# Designing a minibinder for itaconyl-CoA hydratase

The target is itaconyl-CoA hydratase from Pseudomonadota, possibly a single domain of it.

Target sequence: MSTGKTCRYYWEDFPVGQVTEFGGITLSEEDIVRFAREFDPQPFHIDAEAAKHSMFGGLIASGWHTCGLAMRMMCDAYLLEAASLGSPGVDNIRWLKPVRPGDTLRVRCVVLEARPLESKPHVGLVRNRWEVLNQHGEEVMQMEGYGMFKRRKG

Starting binder: MSAAERALAARRARSRLFFAASQYFARNSPRTKEIAAEALEELKENFGGGPNAAKRERIYRRLEALLSSGDTSEATRREYLRVVRELYQ

Here is the predicted structure of the unmutated complex.
């Protein structure tokens, strides 16, 4: 009998080939500017008038903002409920389409690899591709990376 | 609880539902059916009134029917995805 909360997800819950979709966050112009003023203050992320004259033709979100939103959607969907031990990093980040005020983003997550960690038998690795989609189903960003999770038989 | 806190809770419950149900209908884990059902019940209890309430109720009733059917065929998985994507439109 457990007297405390256990996690809902462990390494075994992320088999290769799994495809999930989750999220649904709408960005406002104010959200875009707020993030960019702090982290990526290029003119086309903070100044709508300047952005009109850029190659983007209008204000767009920083690509790093989109990464943060993907992380937030993963947290809301599973990471806060999972036996997560963190990640050594992400790679293959591609910003494929502009993200504009009013866009609603979601994540499609594909498990590419799932294996026990050789050096720590109670830990498993999961490699994902995260595809961020807008309200039209267009992919605006993608990235891959490993997550580490406790195994359920740990 | 503020309106913003309530909206955030609803968003988080929707995300838990979608993630768990995605796994269930892909036959990755039968145990996620219960996780999805819990999240769906939370949404039904907390999604109150407001614009599009009838649309949300229809969607949640459909999701509940899909979850309770026990059918995890590819056709049912595609129907599940079609239904949840209506929430983005």
């Amino acid at each position: 009998m457990s007297t405390g909360k256990t996690c809902r997800y462990y390494w075994e819950d992320f088999p290769v080939g799994q495809v999930t979709e989750f999220g649904g966050i709408t960005l406002s112009e104010e959200d875009i500017v707020r993030f960019a003023r702090e982290f990526d203050p290029q003119p086309f992320h903070i100044d709508a008038e300047a952005a009109k004259h850029s190659m983007f033709g209008g204000l767009i979100a920083s690509g790093w903002h989109t990464c943060g939103l993907a992380m937030r959607m993963m947290c809301d969907a599973y990471l806060l409920e999972a036996a997560s031990l963190g990640s050594p990093g992400v790679d293959n980040i591609r910003w494929l389409k502009p993200v504009r005020p009013g866009d609603t983003l979601r994540v499609r997550c594909v498990v590419l690899e799932a294996r026990p960690l050789e050096s720590k038998p109670h830990v498993g690795l999961v490699r994902n591709r995260w595809e961020v989609l807008n309200q039209h189903g267009e992919e605006v960003m993608q990235m891959e990376g490993y997550g580490m999770f406790k195994r359920r038989k740990g | 609880m503020s309106a913003a806190e309530r909206a955030l809770a609803a968003r988080r419950a929707r995300s838990r539902l979608f993630f768990a149900a995605s796994q269930y209908f892909a036959r990755n884990s039968p145990r996620t059916k219960e996780i999805a059902a819990e999240a769906l019940e939370e949404l039904k209890e907390n999604f109150g009134g407001g614009p599009n309430a009838a649309k949300r109720e229809r969607i949640y009733r459909r999701l509940e029917a899909l979850l309770s059917s026990g059918d995890t065929s590819e056709a049912t998985r595609r129907e599940y995805l079609r239904v949840v994507r209506e929430l983005y439109q």

All structures and binding effects described here are computed, not measured.

## 1. Variant L8F/R85N

In the starting binder, the first template, Leu8 grazes target Arg72, while Arg85 forms a salt bridge with target Glu21 near target Arg106. What does L8F/R85N do?

Prediction: Affinity decreases, and the template stays. No reliable binding pose emerges, so contacts cannot explain the loss.

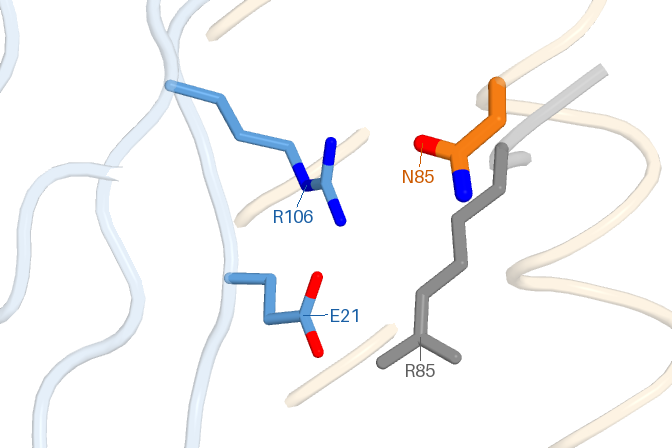
R85N beside target Glu21 and Arg106, with the old side chain gray, the new one orange and target residues blue. In every panel, a dashed line is a polar contact in that particular model; a bond that most other predictions lack is treated as absent in the text.

## 2. Variant L8E

Binder Leu8, in helix 1, only brushes target Arg72. How does L8E fare?

Prediction: Affinity increases, and this variant becomes the template. Glu8 forms a salt bridge with target Arg72. Pairing that charge apparently outweighs a lost bridge between binder Arg12 and target Asp76.

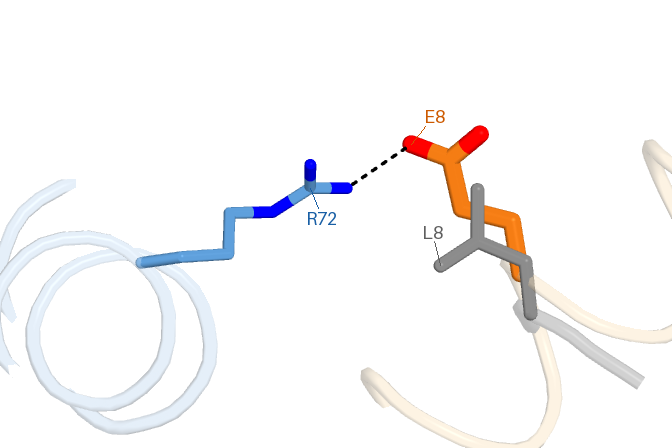
L8E beside target Arg72.

## 3. Variant A21G/S22T/R85E

Binder Ala21 has no steady contact. Ser22 touches target Thr20 and hydrogen-bonds to target Glu21's backbone, while Arg85 pairs with that glutamate's side chain. What follows from A21G/S22T/R85E?

Prediction: Affinity decreases. Thr22 keeps serine's contacts, Gly21 and Glu85 have no steady partner, and binder Arg77 takes over the bridge to target Glu21. Flexible glycine may weaken helix 1, though its effect is not isolated.

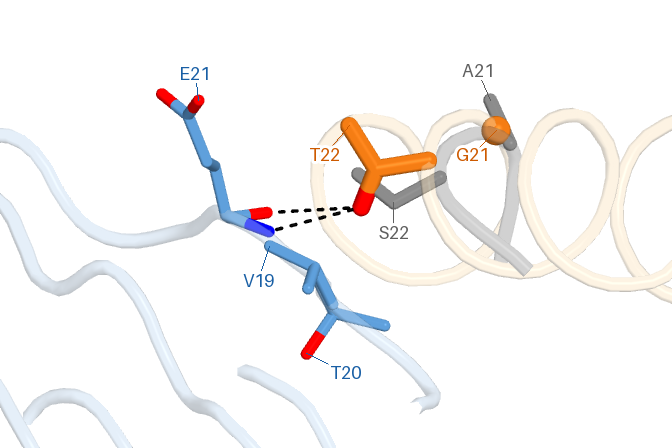
S22T and A21G beside target Val19, Thr20 and Glu21.

## 4. Variant L17V/A26S/R27S

Binder Leu17 and Ala26 lack lasting contacts. Loop residue Arg27 touches target Pro15 and hydrogen-bonds to target Asp13's backbone. What does L17V/A26S/R27S bring?

Prediction: Affinity increases, and all three changes carry forward. Ser26 hydrogen-bonds to target Val19's backbone and Ser27 to target Gln18, while Val17 stays unengaged. New salt bridges join binder Arg16 to target Glu81 and binder Glu42 to target Arg8. Small hydroxyl groups plausibly suit this target strand, but credit belongs to the set.

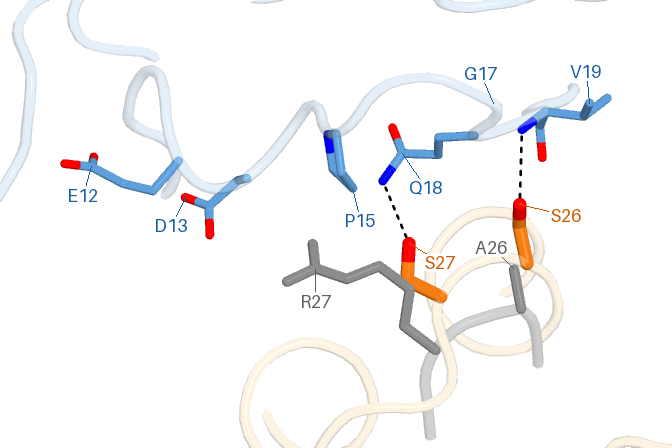
R27S and A26S beside target Asp13, Pro15, Gln18 and Val19.

## 5. Variant S15A/R16F

In helix 1, binder Ser15 rests against target Asp76, and Arg16 pairs with target Glu81. What is the effect of S15A/R16F?

Prediction: Affinity decreases sharply. Ala15 keeps the contact, but Phe16 lies against target Arg8 instead of Glu81. Two nonpolar replacements may suit this charged surface poorly.

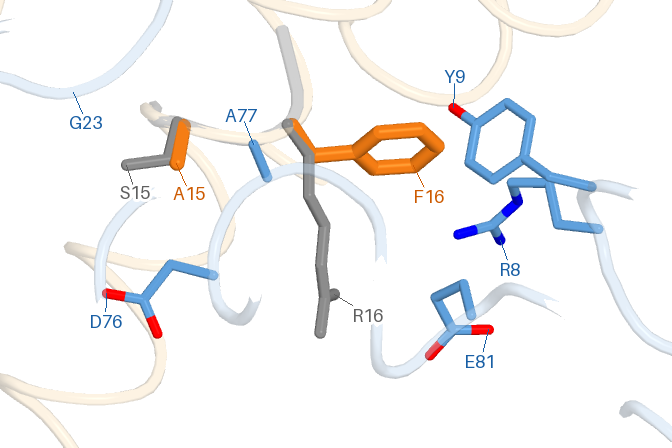
R16F and S15A beside target Arg8, Asp76 and Glu81.

## 6. Variant E8F/F19L

Binder Glu8 pairs with target Arg72, and Phe19 nestles among target Tyr9, Thr20, Phe22, Ala77 and Tyr78. How does E8F/F19L compare?

Prediction: There is a large decrease in affinity. Phe8 hardly reaches target Arg72, while Leu19 keeps the same neighbors. Losing the salt bridge probably hurts, and leucine may fill the aromatic patch less fully.

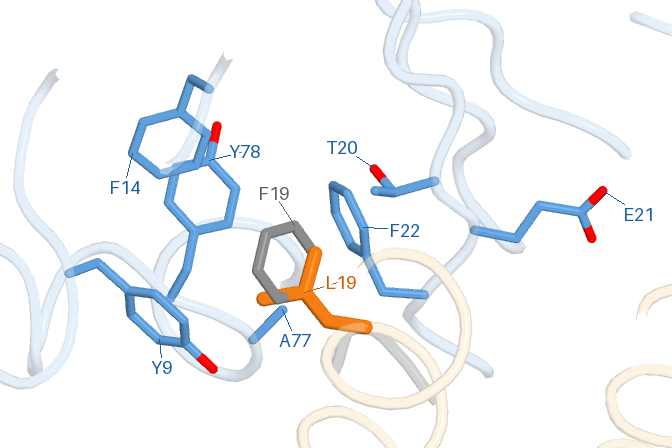
F19L among target Tyr9, Phe22, Ala77 and Tyr78.

## 7. Variant S27A/R31W/I35M

Binder Ser27 hydrogen-bonds to target Gln18. In helix 2, Arg31 hydrogen-bonds to target Arg8's backbone, and Ile35 leans on target Arg8 and Tyr9. What happens with S27A/R31W/I35M?

Prediction: Affinity decreases greatly, and the binder's placement becomes uncertain. Lost hydrogen bonds or tryptophan's bulk could be responsible.

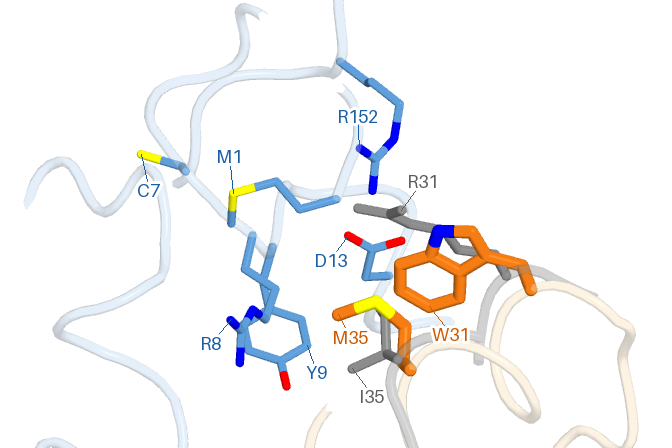
R31W and I35M beside target Arg8, Tyr9 and Arg152.

## 8. Variant E8L/S27Q/R31F

Binder Glu8 pairs with target Arg72, Ser27 bonds to target Gln18, and Arg31 reaches target Arg8's backbone near the like charge of target Arg152. Where does E8L/S27Q/R31F lead?

Prediction: Affinity decreases steeply, with no dependable pose. Undoing L8E likely contributes, and phenylalanine cannot supply arginine's side-chain hydrogen bonds.

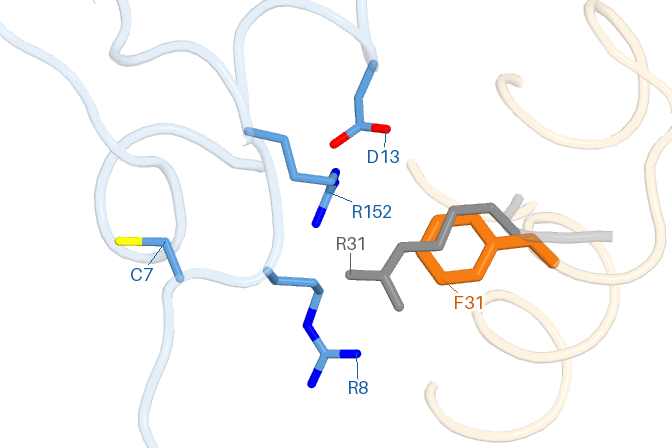
R31F beside target Arg8, Asp13 and Arg152.

## 9. Variant R11Q/S27A/R85F

Binder Arg11 bridges to target Asp76, Ser27 bonds to target Gln18, and Arg85 sits near target Arg106. What does R11Q/S27A/R85F do?

Prediction: Affinity decreases. Gln11 only skims target Gly24, Ile25 and Asp76, and neither Ala27 nor Phe85 holds a contact. The lost polar links may outweigh any relief from like-charge repulsion.

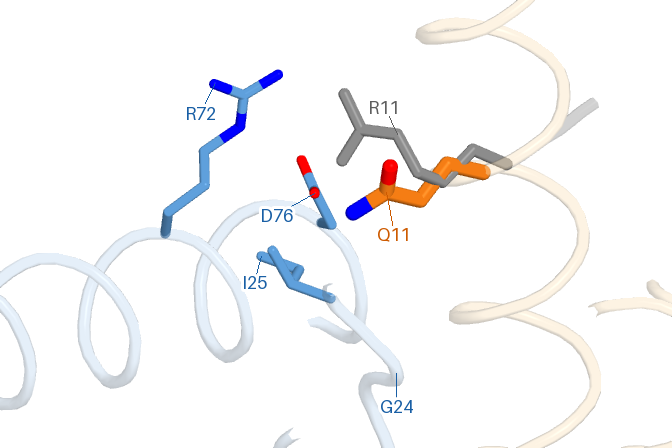
R11Q beside target Gly24, Ile25, Arg72 and Asp76.

## 10. Variant S22T/R85E

Binder Ser22 contacts target Thr20 and Glu21's backbone, while Arg85, in helix 4, lies near target Arg106. How does S22T/R85E fare?

Prediction: Affinity increases, giving a new template. Thr22 preserves serine's contacts, and Glu85 has no steady partner. Binder Ser15 gains a hydrogen bond to target Gly23's backbone, while Arg16 trades target Glu81 for Ala77. Removing repulsion near target Arg106 may help. The result also points to A21G as variant 3's liability, although the templates differ.

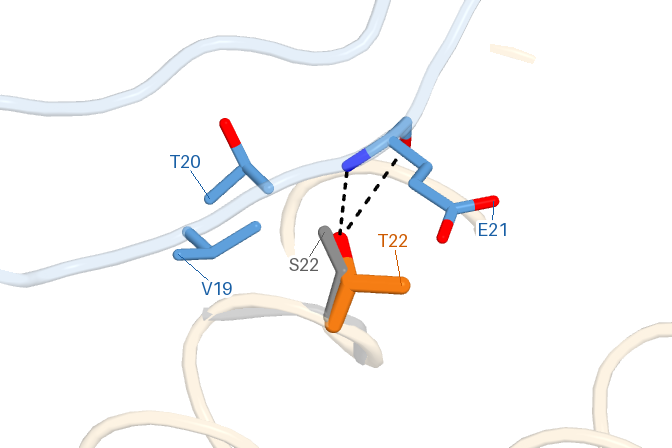
S22T beside target Val19, Thr20 and Glu21.

## 11. Variant Q23N/E38Y

Binder Gln23 hydrogen-bonds to target Asp13's backbone and touches target Gln18 and Thr20. In helix 2, Glu38 pairs with target Arg8. What comes of Q23N/E38Y?

Prediction: Affinity decreases markedly, and no trustworthy pose emerges. Asparagine may be too short for the hydrogen bond, and tyrosine lacks the charge for a salt bridge.

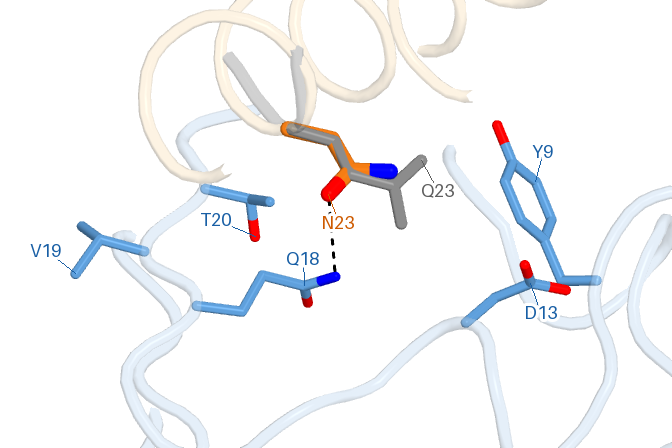
Q23N beside target Asp13, Gln18 and Thr20.

## 12. Variant F19Y/S26P/E38R

Binder Phe19 occupies the aromatic patch, Ser26 bonds to target Val19's backbone, and Glu38 pairs with target Arg8. What about F19Y/S26P/E38R?

Prediction: A large decrease in affinity accompanies an unresolved pose. Possible causes include a buried tyrosine hydroxyl, proline distorting helix 1, and arginine repelling target Arg8.

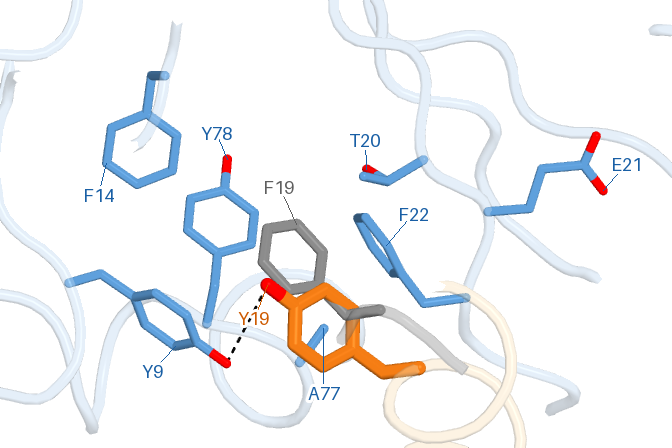
F19Y among target Tyr9, Phe14, Phe22 and Tyr78.

## 13. Variant R11M/R14K/Q23T

Binder Arg11 touches target Ile25 and pairs with target Asp76. Arg14 brushes target Gly23 and Gly24, and Gln23 contacts target Asp13, Gln18 and Thr20. How does R11M/R14K/Q23T perform?

Prediction: Affinity decreases strongly. Met11 and Lys14 hold no contacts, and Thr23 scarcely meets target Gln18. Losing polar links at widely separated points probably loosens helix 1's grip.

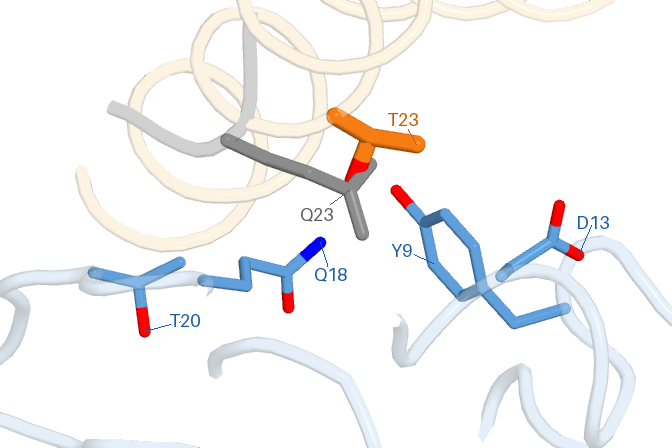
Q23T beside target Asp13, Gln18 and Thr20.

## 14. Variant R11H/T22Y/R31Y

Binder Arg11 pairs with target Asp76, while Thr22 and Arg31 hydrogen-bond to the target backbone at Glu21 and Arg8, respectively. What results from R11H/T22Y/R31Y?

Prediction: Affinity decreases substantially, leaving no credible pose. The rings may fit these polar sites badly, perhaps crowding the target strand beside binder position 22.

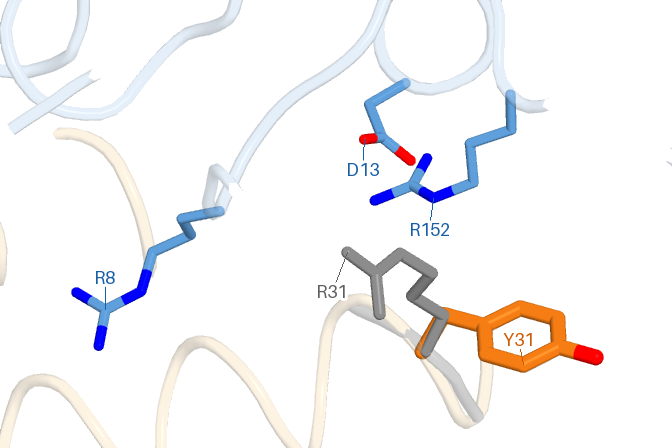
R31Y, with the variant laid onto the template's pose, beside target Arg8, Asp13 and Arg152.

## 15. Variant F25Y/N28P/A39S

Binder Phe25 in helix 1, Asn28 in the loop and Ala39 in helix 2 have no steady target contacts. What does F25Y/N28P/A39S do?

Prediction: Affinity increases, and the changes are kept. None of the new residues engages the target steadily, so their contacts do not explain the gain. Proline might stiffen the loop.

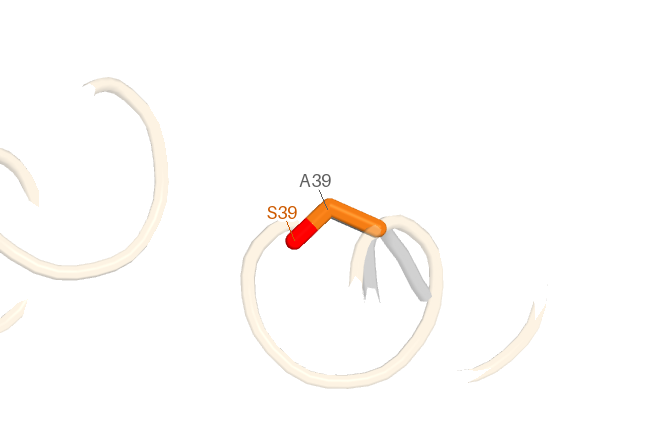
A39S, with no target residue close enough to draw.

## The overall best design

Variant 15 has far higher predicted affinity than the start and a confidently modelled interface. It carries L8E/L17V/S22T/F25Y/A26S/R27S/N28P/A39S/R85E.

Final binder: MSAAERAEAARRARSRVFFAATQYYSSPSPRTKEIAAESLEELKENFGGGPNAAKRERIYRRLEALLSSGDTSEATRREYLRVVEELYQ

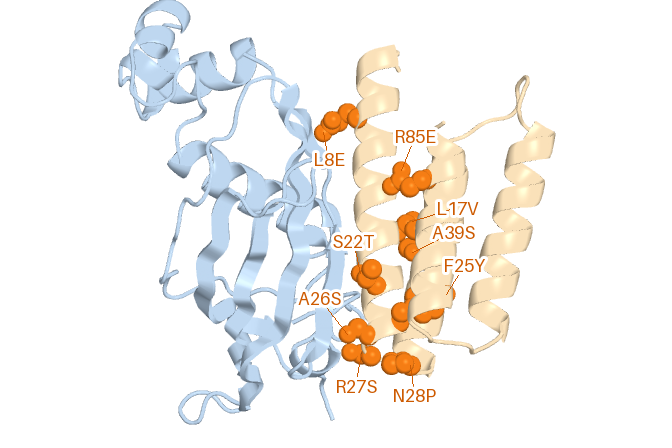
The final complex, with the target pale blue, the binder pale orange and side chains that differ from the start as orange spheres.

## What this target wants

The predictions favor a helix with a hydrophobic center and polar flanks. Binder Phe19 sits against target Tyr9, Phe22, Ala77 and Tyr78. Small hydroxyl side chains at binder positions 15, 22 and 26 hydrogen-bond to the target backbone, Ser27 meets target Gln18, and the longer Gln23 reaches target Asp13's backbone.

Around this center, they favor glutamate at binder position 8 for target Arg72, and at 38 and 42 for target Arg8. Binder Arg11, Arg16, Arg31 and Ile35 appear worth keeping, and Arg77 supplies a partner for target Glu21.

The predictions argue against aromatic replacements at binder positions 8, 16, 22, 31 and 38, shortening Gln23, replacing Phe19, and glycine at 21 or proline at 26. Only L8E is tested alone, so the other preferences are inferred from grouped changes and modelled contacts.